Edits to a helical minibinder against the papilin Ig-like domain

A tryptophan on one strand of the Ig-like C2-type domain of human papilin marks this site, with a phenylalanine and several charged side chains nearby. All structures, and all reported gains, losses and neutral effects, are computational estimates rather than measurements.

Target sequence: PSSHPQPANRLRLDQNQPRVVDASPGQRIRMTCRAEGFPPPAIEWQRDGQPVSSPRHQLQPDGSLVISRVAVEDGGFYTCVAFNGQDRDQRWVQLR

Starting binder: GFDLSEEEFRALRRMVEDAMSFVQFIRRRVGDRELARRLENEILAPLMELLQVIDEEERRARAQ

In silico complex, binder last:
Amino acid sequence: PSSHPQPANRLRLDQNQPRVVDASPGQRIRMTCRAEGFPPPAIEWQRDGQPVSSPRHQLQPDGSLVISRVAVEDGGFYTCVAFNGQDRDQRWVQLR
Amino acid sequence: GFDLSEEEFRALRRMVEDAMSFVQFIRRRVGDRELARRLENEILAPLMELLQVIDEEERRARAQ
Repeated sequence: PSSHPQPANRLRLDQNQPRVVDASPGQRIRMTCRAEGFPPPAIEWQRDGQPVSSPRHQLQPDGSLVISRVAVEDGGFYTCVAFNGQDRDQRWVQLR
Repeated sequence: GFDLSEEEFRALRRMVEDAMSFVQFIRRRVGDRELARRLENEILAPLMELLQVIDEEERRARAQ
């Protein structure tokens, strides 16, 4: 077979993911952030420009952010940041 | 017709997201809670809607 296609090496965030996630207080929710690229990208979730650090926020191996019990103060805008040493991209997501 | 490339869609989204970042920076510094709420509802939320439109346009372009 031919060499691997070069477009598959560029960092790409999947744009077919929800930008708005609705939740009620107490629910467990998941905000997705699928990214592709080579080298495989790392995902970091941020709020107000700072990495999320609450014990209720769990970064999953697939890049998703899970909030185990949503509180009212969790609502708002988040940024999923992907990087792989060559490229960086980001995606805004709103929890309502 | 004229279609945007993958790089052009990426740049367009970046421009919108940079604007959102600036508005959020301003919103956090505004002392008036009502004004901060208006910035969120009247600027950030419509920009989020614009990002959703851009996402759909890229999906349409890639389906061609």

The binder meets target Trp92 and Phe77 with two helices and reaches the loop residues Arg19 and Asp48. Each variant is built on the running best, initially the starting design, and compared with it.

1. R13M+M48K ranks far worse and is dropped. Binder Arg13, in helix 1, lay against target Gln15, while Met48, in helix 2, packed against target Arg19, Phe77, Trp92 and Val93. The variant has no reliable pose. Lysine plausibly suits that largely nonpolar, arginine-flanked pocket poorly, but neither edit is tested alone.

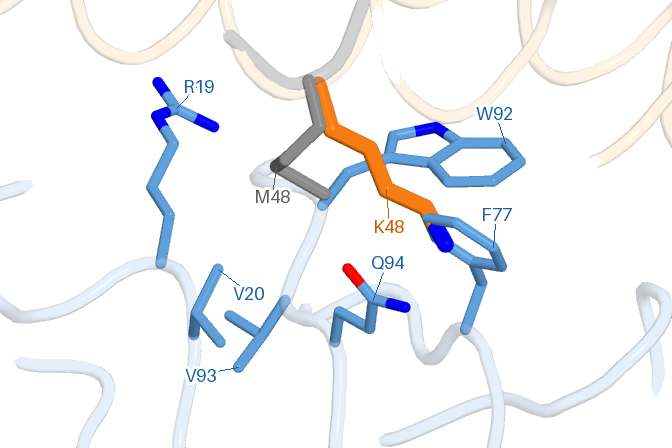
M48K overlaid on the earlier pose near target Arg19, Phe77 and Trp92, with the old side chain gray, the new one orange and target residues blue. Only one of the repeated predictions is pictured each time, with dashes for its possible hydrogen bonds; the description keeps to bonds found in a majority of the models.

2. With Q24K, the modelled interaction gets much weaker, and the starting design stays. Binder Gln24, in helix 1, hydrogen-bonded to target Asp48 and rested on Trp92. Lysine might seem a natural partner for aspartate, yet no convincing complex emerges, suggesting that a neutral amide fits better beside the indole ring.

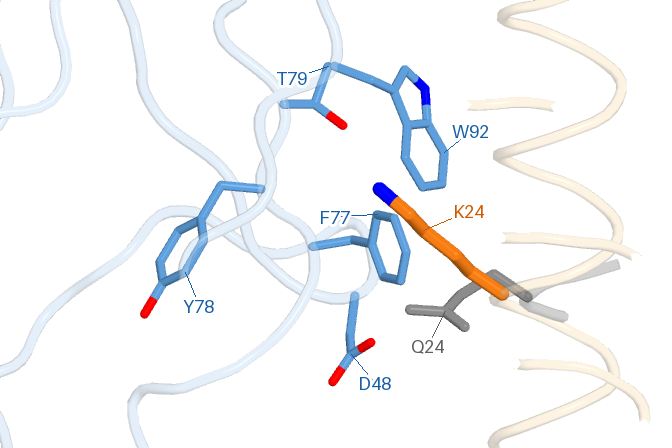
Q24K overlaid on the earlier pose near target Asp48, Phe77 and Trp92.

3. M20S+Q24R scores far below the running best and is discarded. In helix 1, binder Met20 covered target Phe77 and Trp92, and Gln24 bonded to target Asp48. The variant's placement is uncertain. Lost nonpolar surface, another long cation at position 24, or both could be responsible.

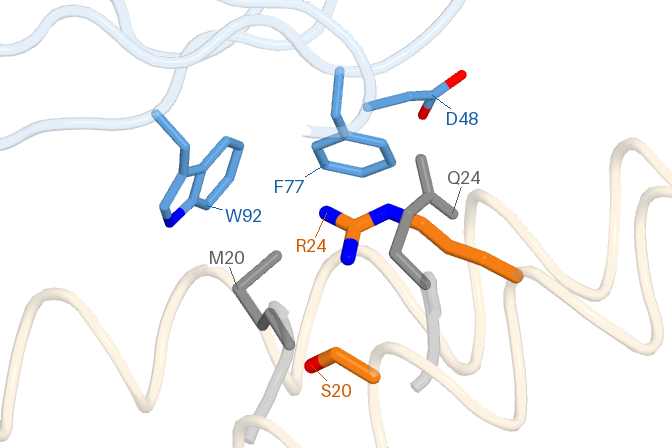
M20S+Q24R with target Asp48, Phe77 and Trp92.

4. M48L is predicted to bind more tightly and becomes the running best. In helix 2, leucine keeps methionine's contacts with target Arg19, Phe77, Trp92 and Val93 and also reaches Gln94. Its branched, less flexible side chain may fill this pocket more snugly while keeping it nonpolar.

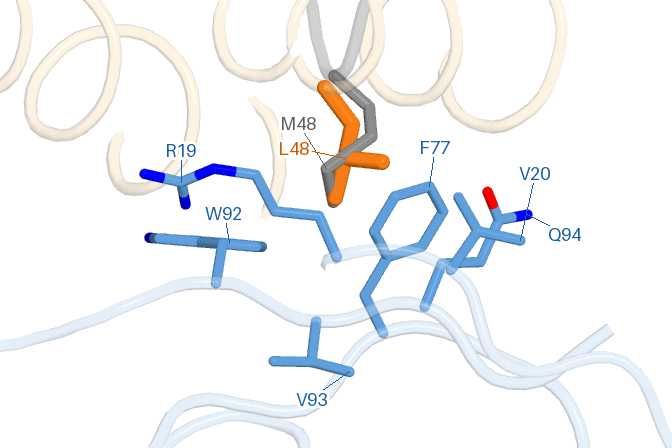
M48L among target Arg19, Phe77, Trp92, Val93 and Gln94.

5. R10Y ranks about level and is not kept. In the running best, binder Arg10 of helix 1 lies against target Arg10 and near the equally positive Arg12. Tyrosine only grazes target Asp89, so any relief from repulsion may be offset by lost packing.

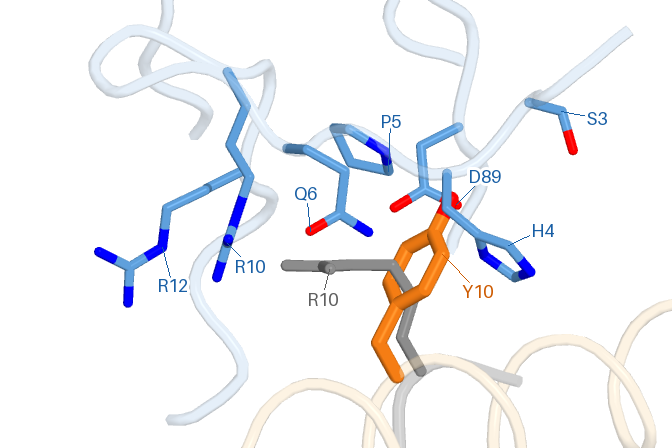
R10Y near target Arg10, Arg12 and Asp89.

6. E6I leaves the modelled interaction essentially unchanged and is set aside. Binder Glu6, early in helix 1, formed a salt bridge with target Arg12, which isoleucine merely brushes. Elsewhere, binder Arg59 gains a hydrogen bond to the backbone of target Gln15. The salt bridge appears dispensable.

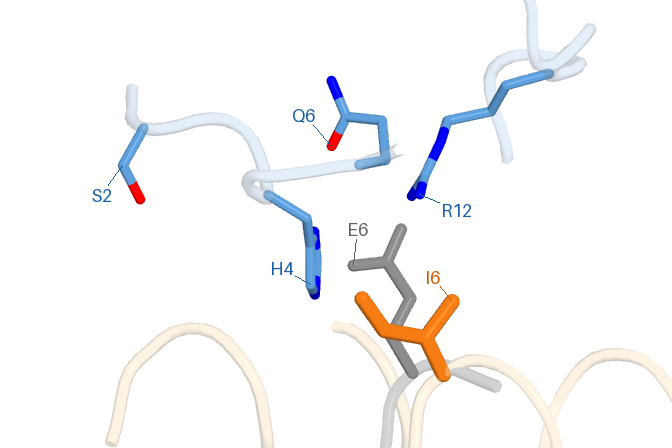
E6I near target His4, Gln6 and Arg12.

7. R59K scores much like the running best, which stands. Late in helix 2, arginine skimmed target Gln15 and Asn16, and lysine skims only Asn16. Binder Arg13 also loses its hydrogen bond to target Gln15. Exchanging cations at so loose a contact seems to matter little.

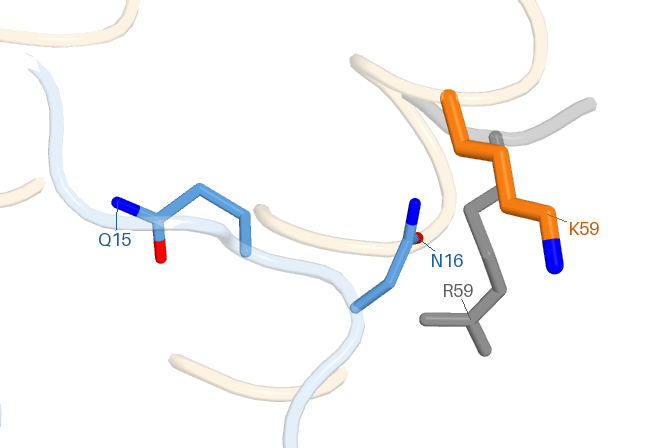
R59K beside target Gln15 and Asn16.

8. S21D makes no clear difference to the ranking and is not adopted. Binder Ser21, in helix 1, scarcely reached target Gln90 and Trp92. Aspartate hydrogen-bonds to both, and binder Gln24 now packs against target Asp48. The cost of stripping water from a carboxylate may cancel these gains.

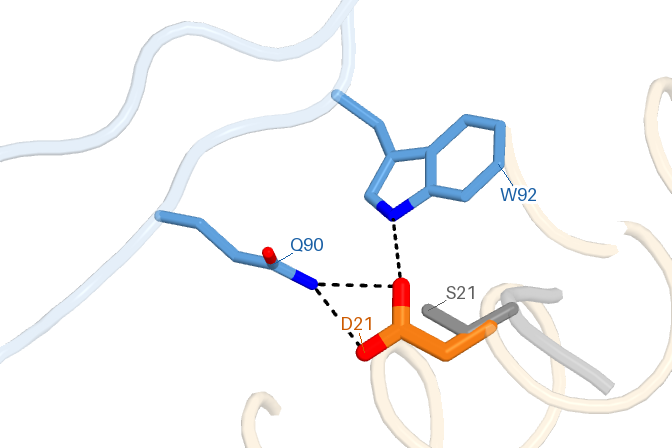
S21D beside target Gln90 and Trp92.

9. E17S+S21E is predicted to stabilize the complex, and both helix 1 edits are carried forward. Binder Glu17 lay on target Trp92 but close to the negative Asp89, whereas Ser17 hydrogen-bonds to target Gln90 and Trp92. Binder Glu21 replaces serine's faint contacts with a bond to Gln90 and packing on Trp92.

Elsewhere, binder Leu51 reaches target Trp92, Leu48 loses target Val93 and Gln94, and Arg13 loses its bond to target Gln15. Reduced repulsion and new hydrogen bonds could both help, but the edits' shares are unresolved.

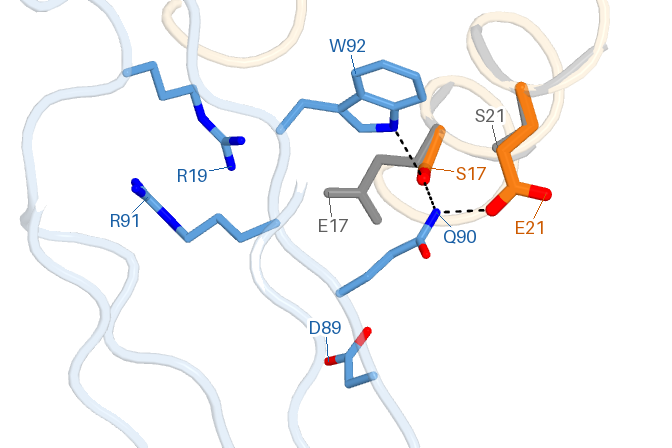
E17S+S21E along target Asp89, Gln90 and Trp92.

10. M20I ranks worse, so methionine stays. From helix 1 it spanned target Phe77 and Trp92, while isoleucine touches only Trp92. Binder Ser17 also trades its side-chain bonds to target Gln90 and Trp92 for a backbone bond to Trp92. The shorter, branched residue probably cannot cover both rings.

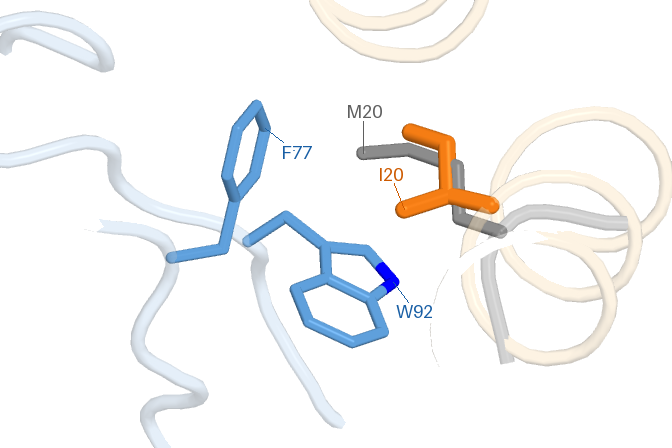
M20I against target Phe77 and Trp92.

11. S17T+L44F+D55Y is predicted to bind far more weakly and is dropped. Binder Ser17 bonded to target Gln90 and Trp92, while in helix 2 Leu44 packed against target Phe77 and Asp55 formed salt bridges with target Arg19 and Arg91. No dependable pose results. Each edit adds bulk, and tyrosine also removes a complementary charge, so the cause remains open.

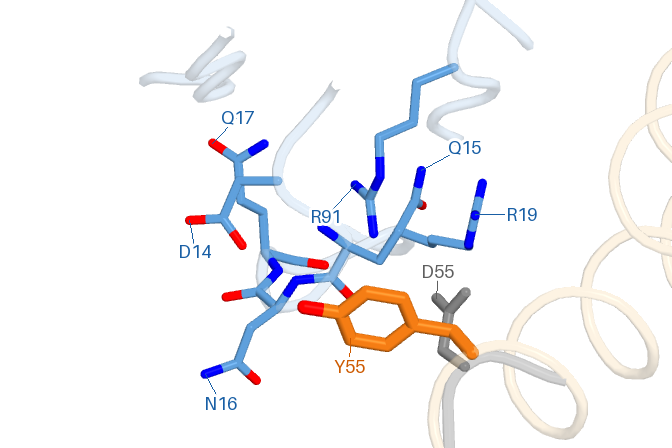
D55Y overlaid on the earlier pose near target Arg19 and Arg91.

12. For M20L, the modelled interaction gets weaker, and the running best holds. Like isoleucine, leucine keeps target Trp92 but loses Phe77, and binder Ser17 gives up its bonds to target Gln90 and Trp92. Binder Leu48 regains target Val93 and Gln94, while Leu51 leaves Trp92. Both substitutions suggest that position 20 needs methionine's reach and flexibility as well as hydrophobicity.

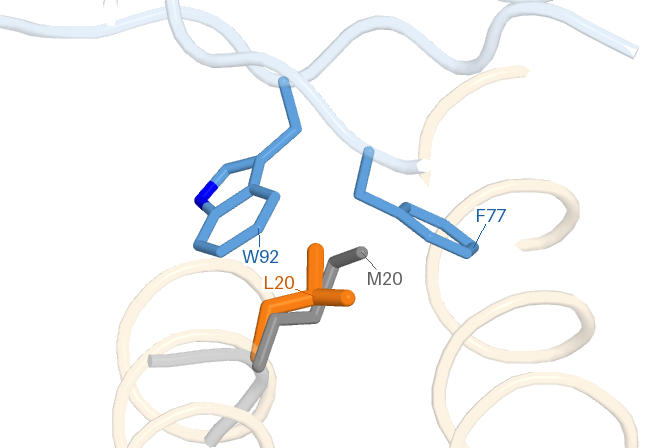
M20L against target Phe77 and Trp92.

13. E21S+Q24N+R28M scores above the running best and replaces it. In helix 1, the restored Ser21 keeps the bond to target Gln90 but gives up packing on Trp92. Binder Asn24 preserves glutamine's bond to target Asp48 and contact with Trp92. Binder Met28 still packs against Asp48, without arginine's bond to its backbone, and Ser17 adds a backbone bond to Trp92. The contacts do not clearly explain the gain, and no edit is isolated.

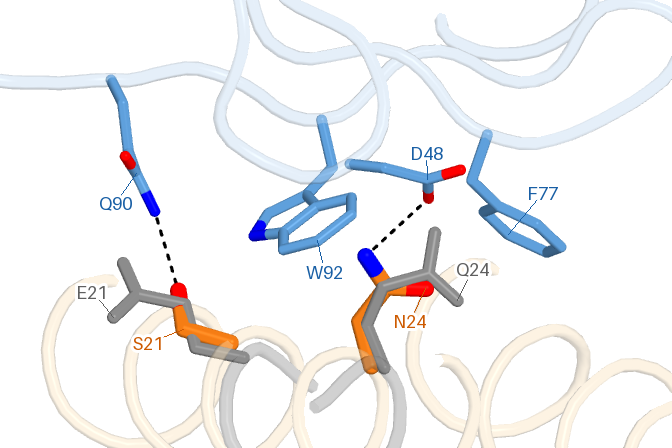
Q24N and E21S with target Asp48, Gln90 and Trp92.

14. R27M is predicted to destabilize the complex and is not kept. Binder Arg27, in helix 1, formed a salt bridge with target Asp48, whereas methionine finds no lasting partner. Binder Asn24 also loses its bond to Asp48, and Arg62 approaches the like-charged target Arg12. The salt bridge likely helps secure this edge of the interface.

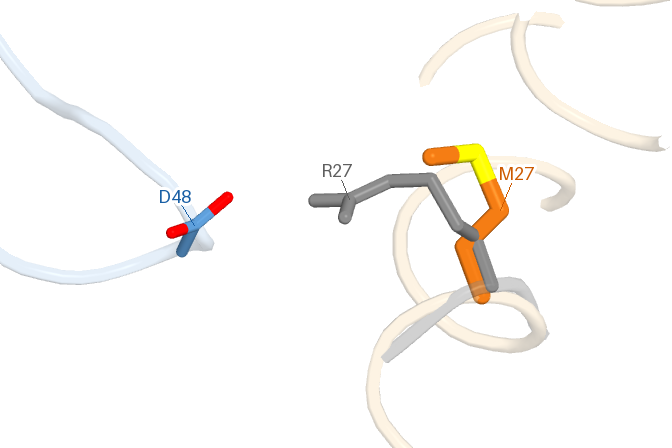
R27M near target Asp48.

15. R59N neither raises nor lowers the ranking appreciably, and arginine is retained. In helix 2, asparagine keeps the hydrogen bond that arginine now makes to the backbone of target Gln15, but loses the packing on Asn16. Binder Arg62 again nears target Arg12. Position 59 appears not to need a charge.

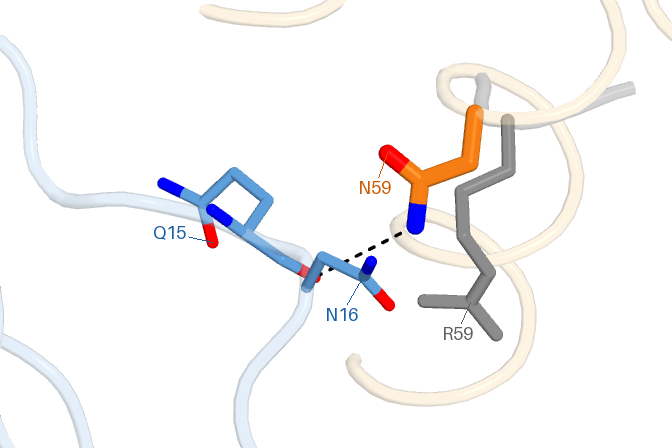
R59N beside target Gln15 and Asn16.

16. R27T+A45S+D55K ranks far worse and is discarded. Binder Arg27 paired with target Asp48, and in helix 2 Ala45 grazed target Phe77 while Asp55 paired with target Arg19 and Arg91. The variant cannot be placed with confidence. Removing these salt bridges and pointing lysine toward the arginines is a plausible cause, although the edits are not separated.

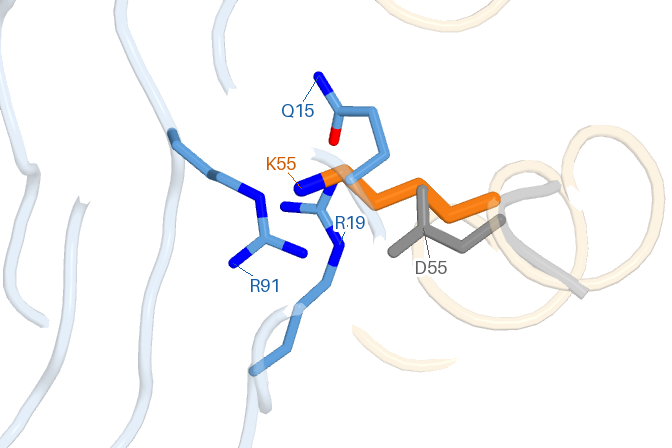
D55K overlaid on the earlier pose near target Arg19 and Arg91.

The overall best is variant 13, which ranks far better than the start and has a confidently predicted interface. It carries E17S+Q24N+R28M+M48L, with position 21 back at serine.

Final binder: GFDLSEEEFRALRRMVSDAMSFVNFIRMRVGDRELARRLENEILAPLLELLQVIDEEERRARAQ

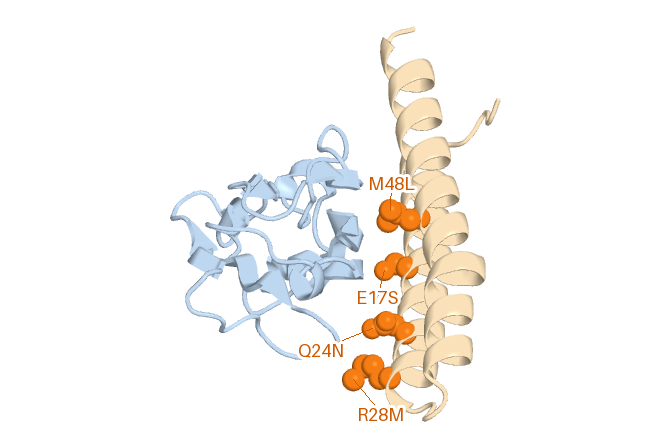
The final complex, with the target pale blue, the binder pale orange and side chains that differ from the start as orange spheres.

The predictions favor nonpolar cover for target Phe77 and Trp92: a long, flexible methionine at binder position 20 and leucine at 48, supported by Leu44 and Leu51. Beside this core, they favor serine at 17 and 21, bonding to target Gln90, and a neutral amide at 24, although the serines and Asn24 were retained only from combined edits. At the rim, binder Arg27 complements target Asp48, and binder Asp55 complements target Arg19 and Arg91. Binder positions 6, 10 and 59 tolerate the substitutions tried.

The predictions argue against isoleucine or leucine at binder position 20, lysine at 24 and removing the charge at 27. Arginine at 24, lysine at 48 and replacing Asp55 also look risky, though each was tried only alongside other edits.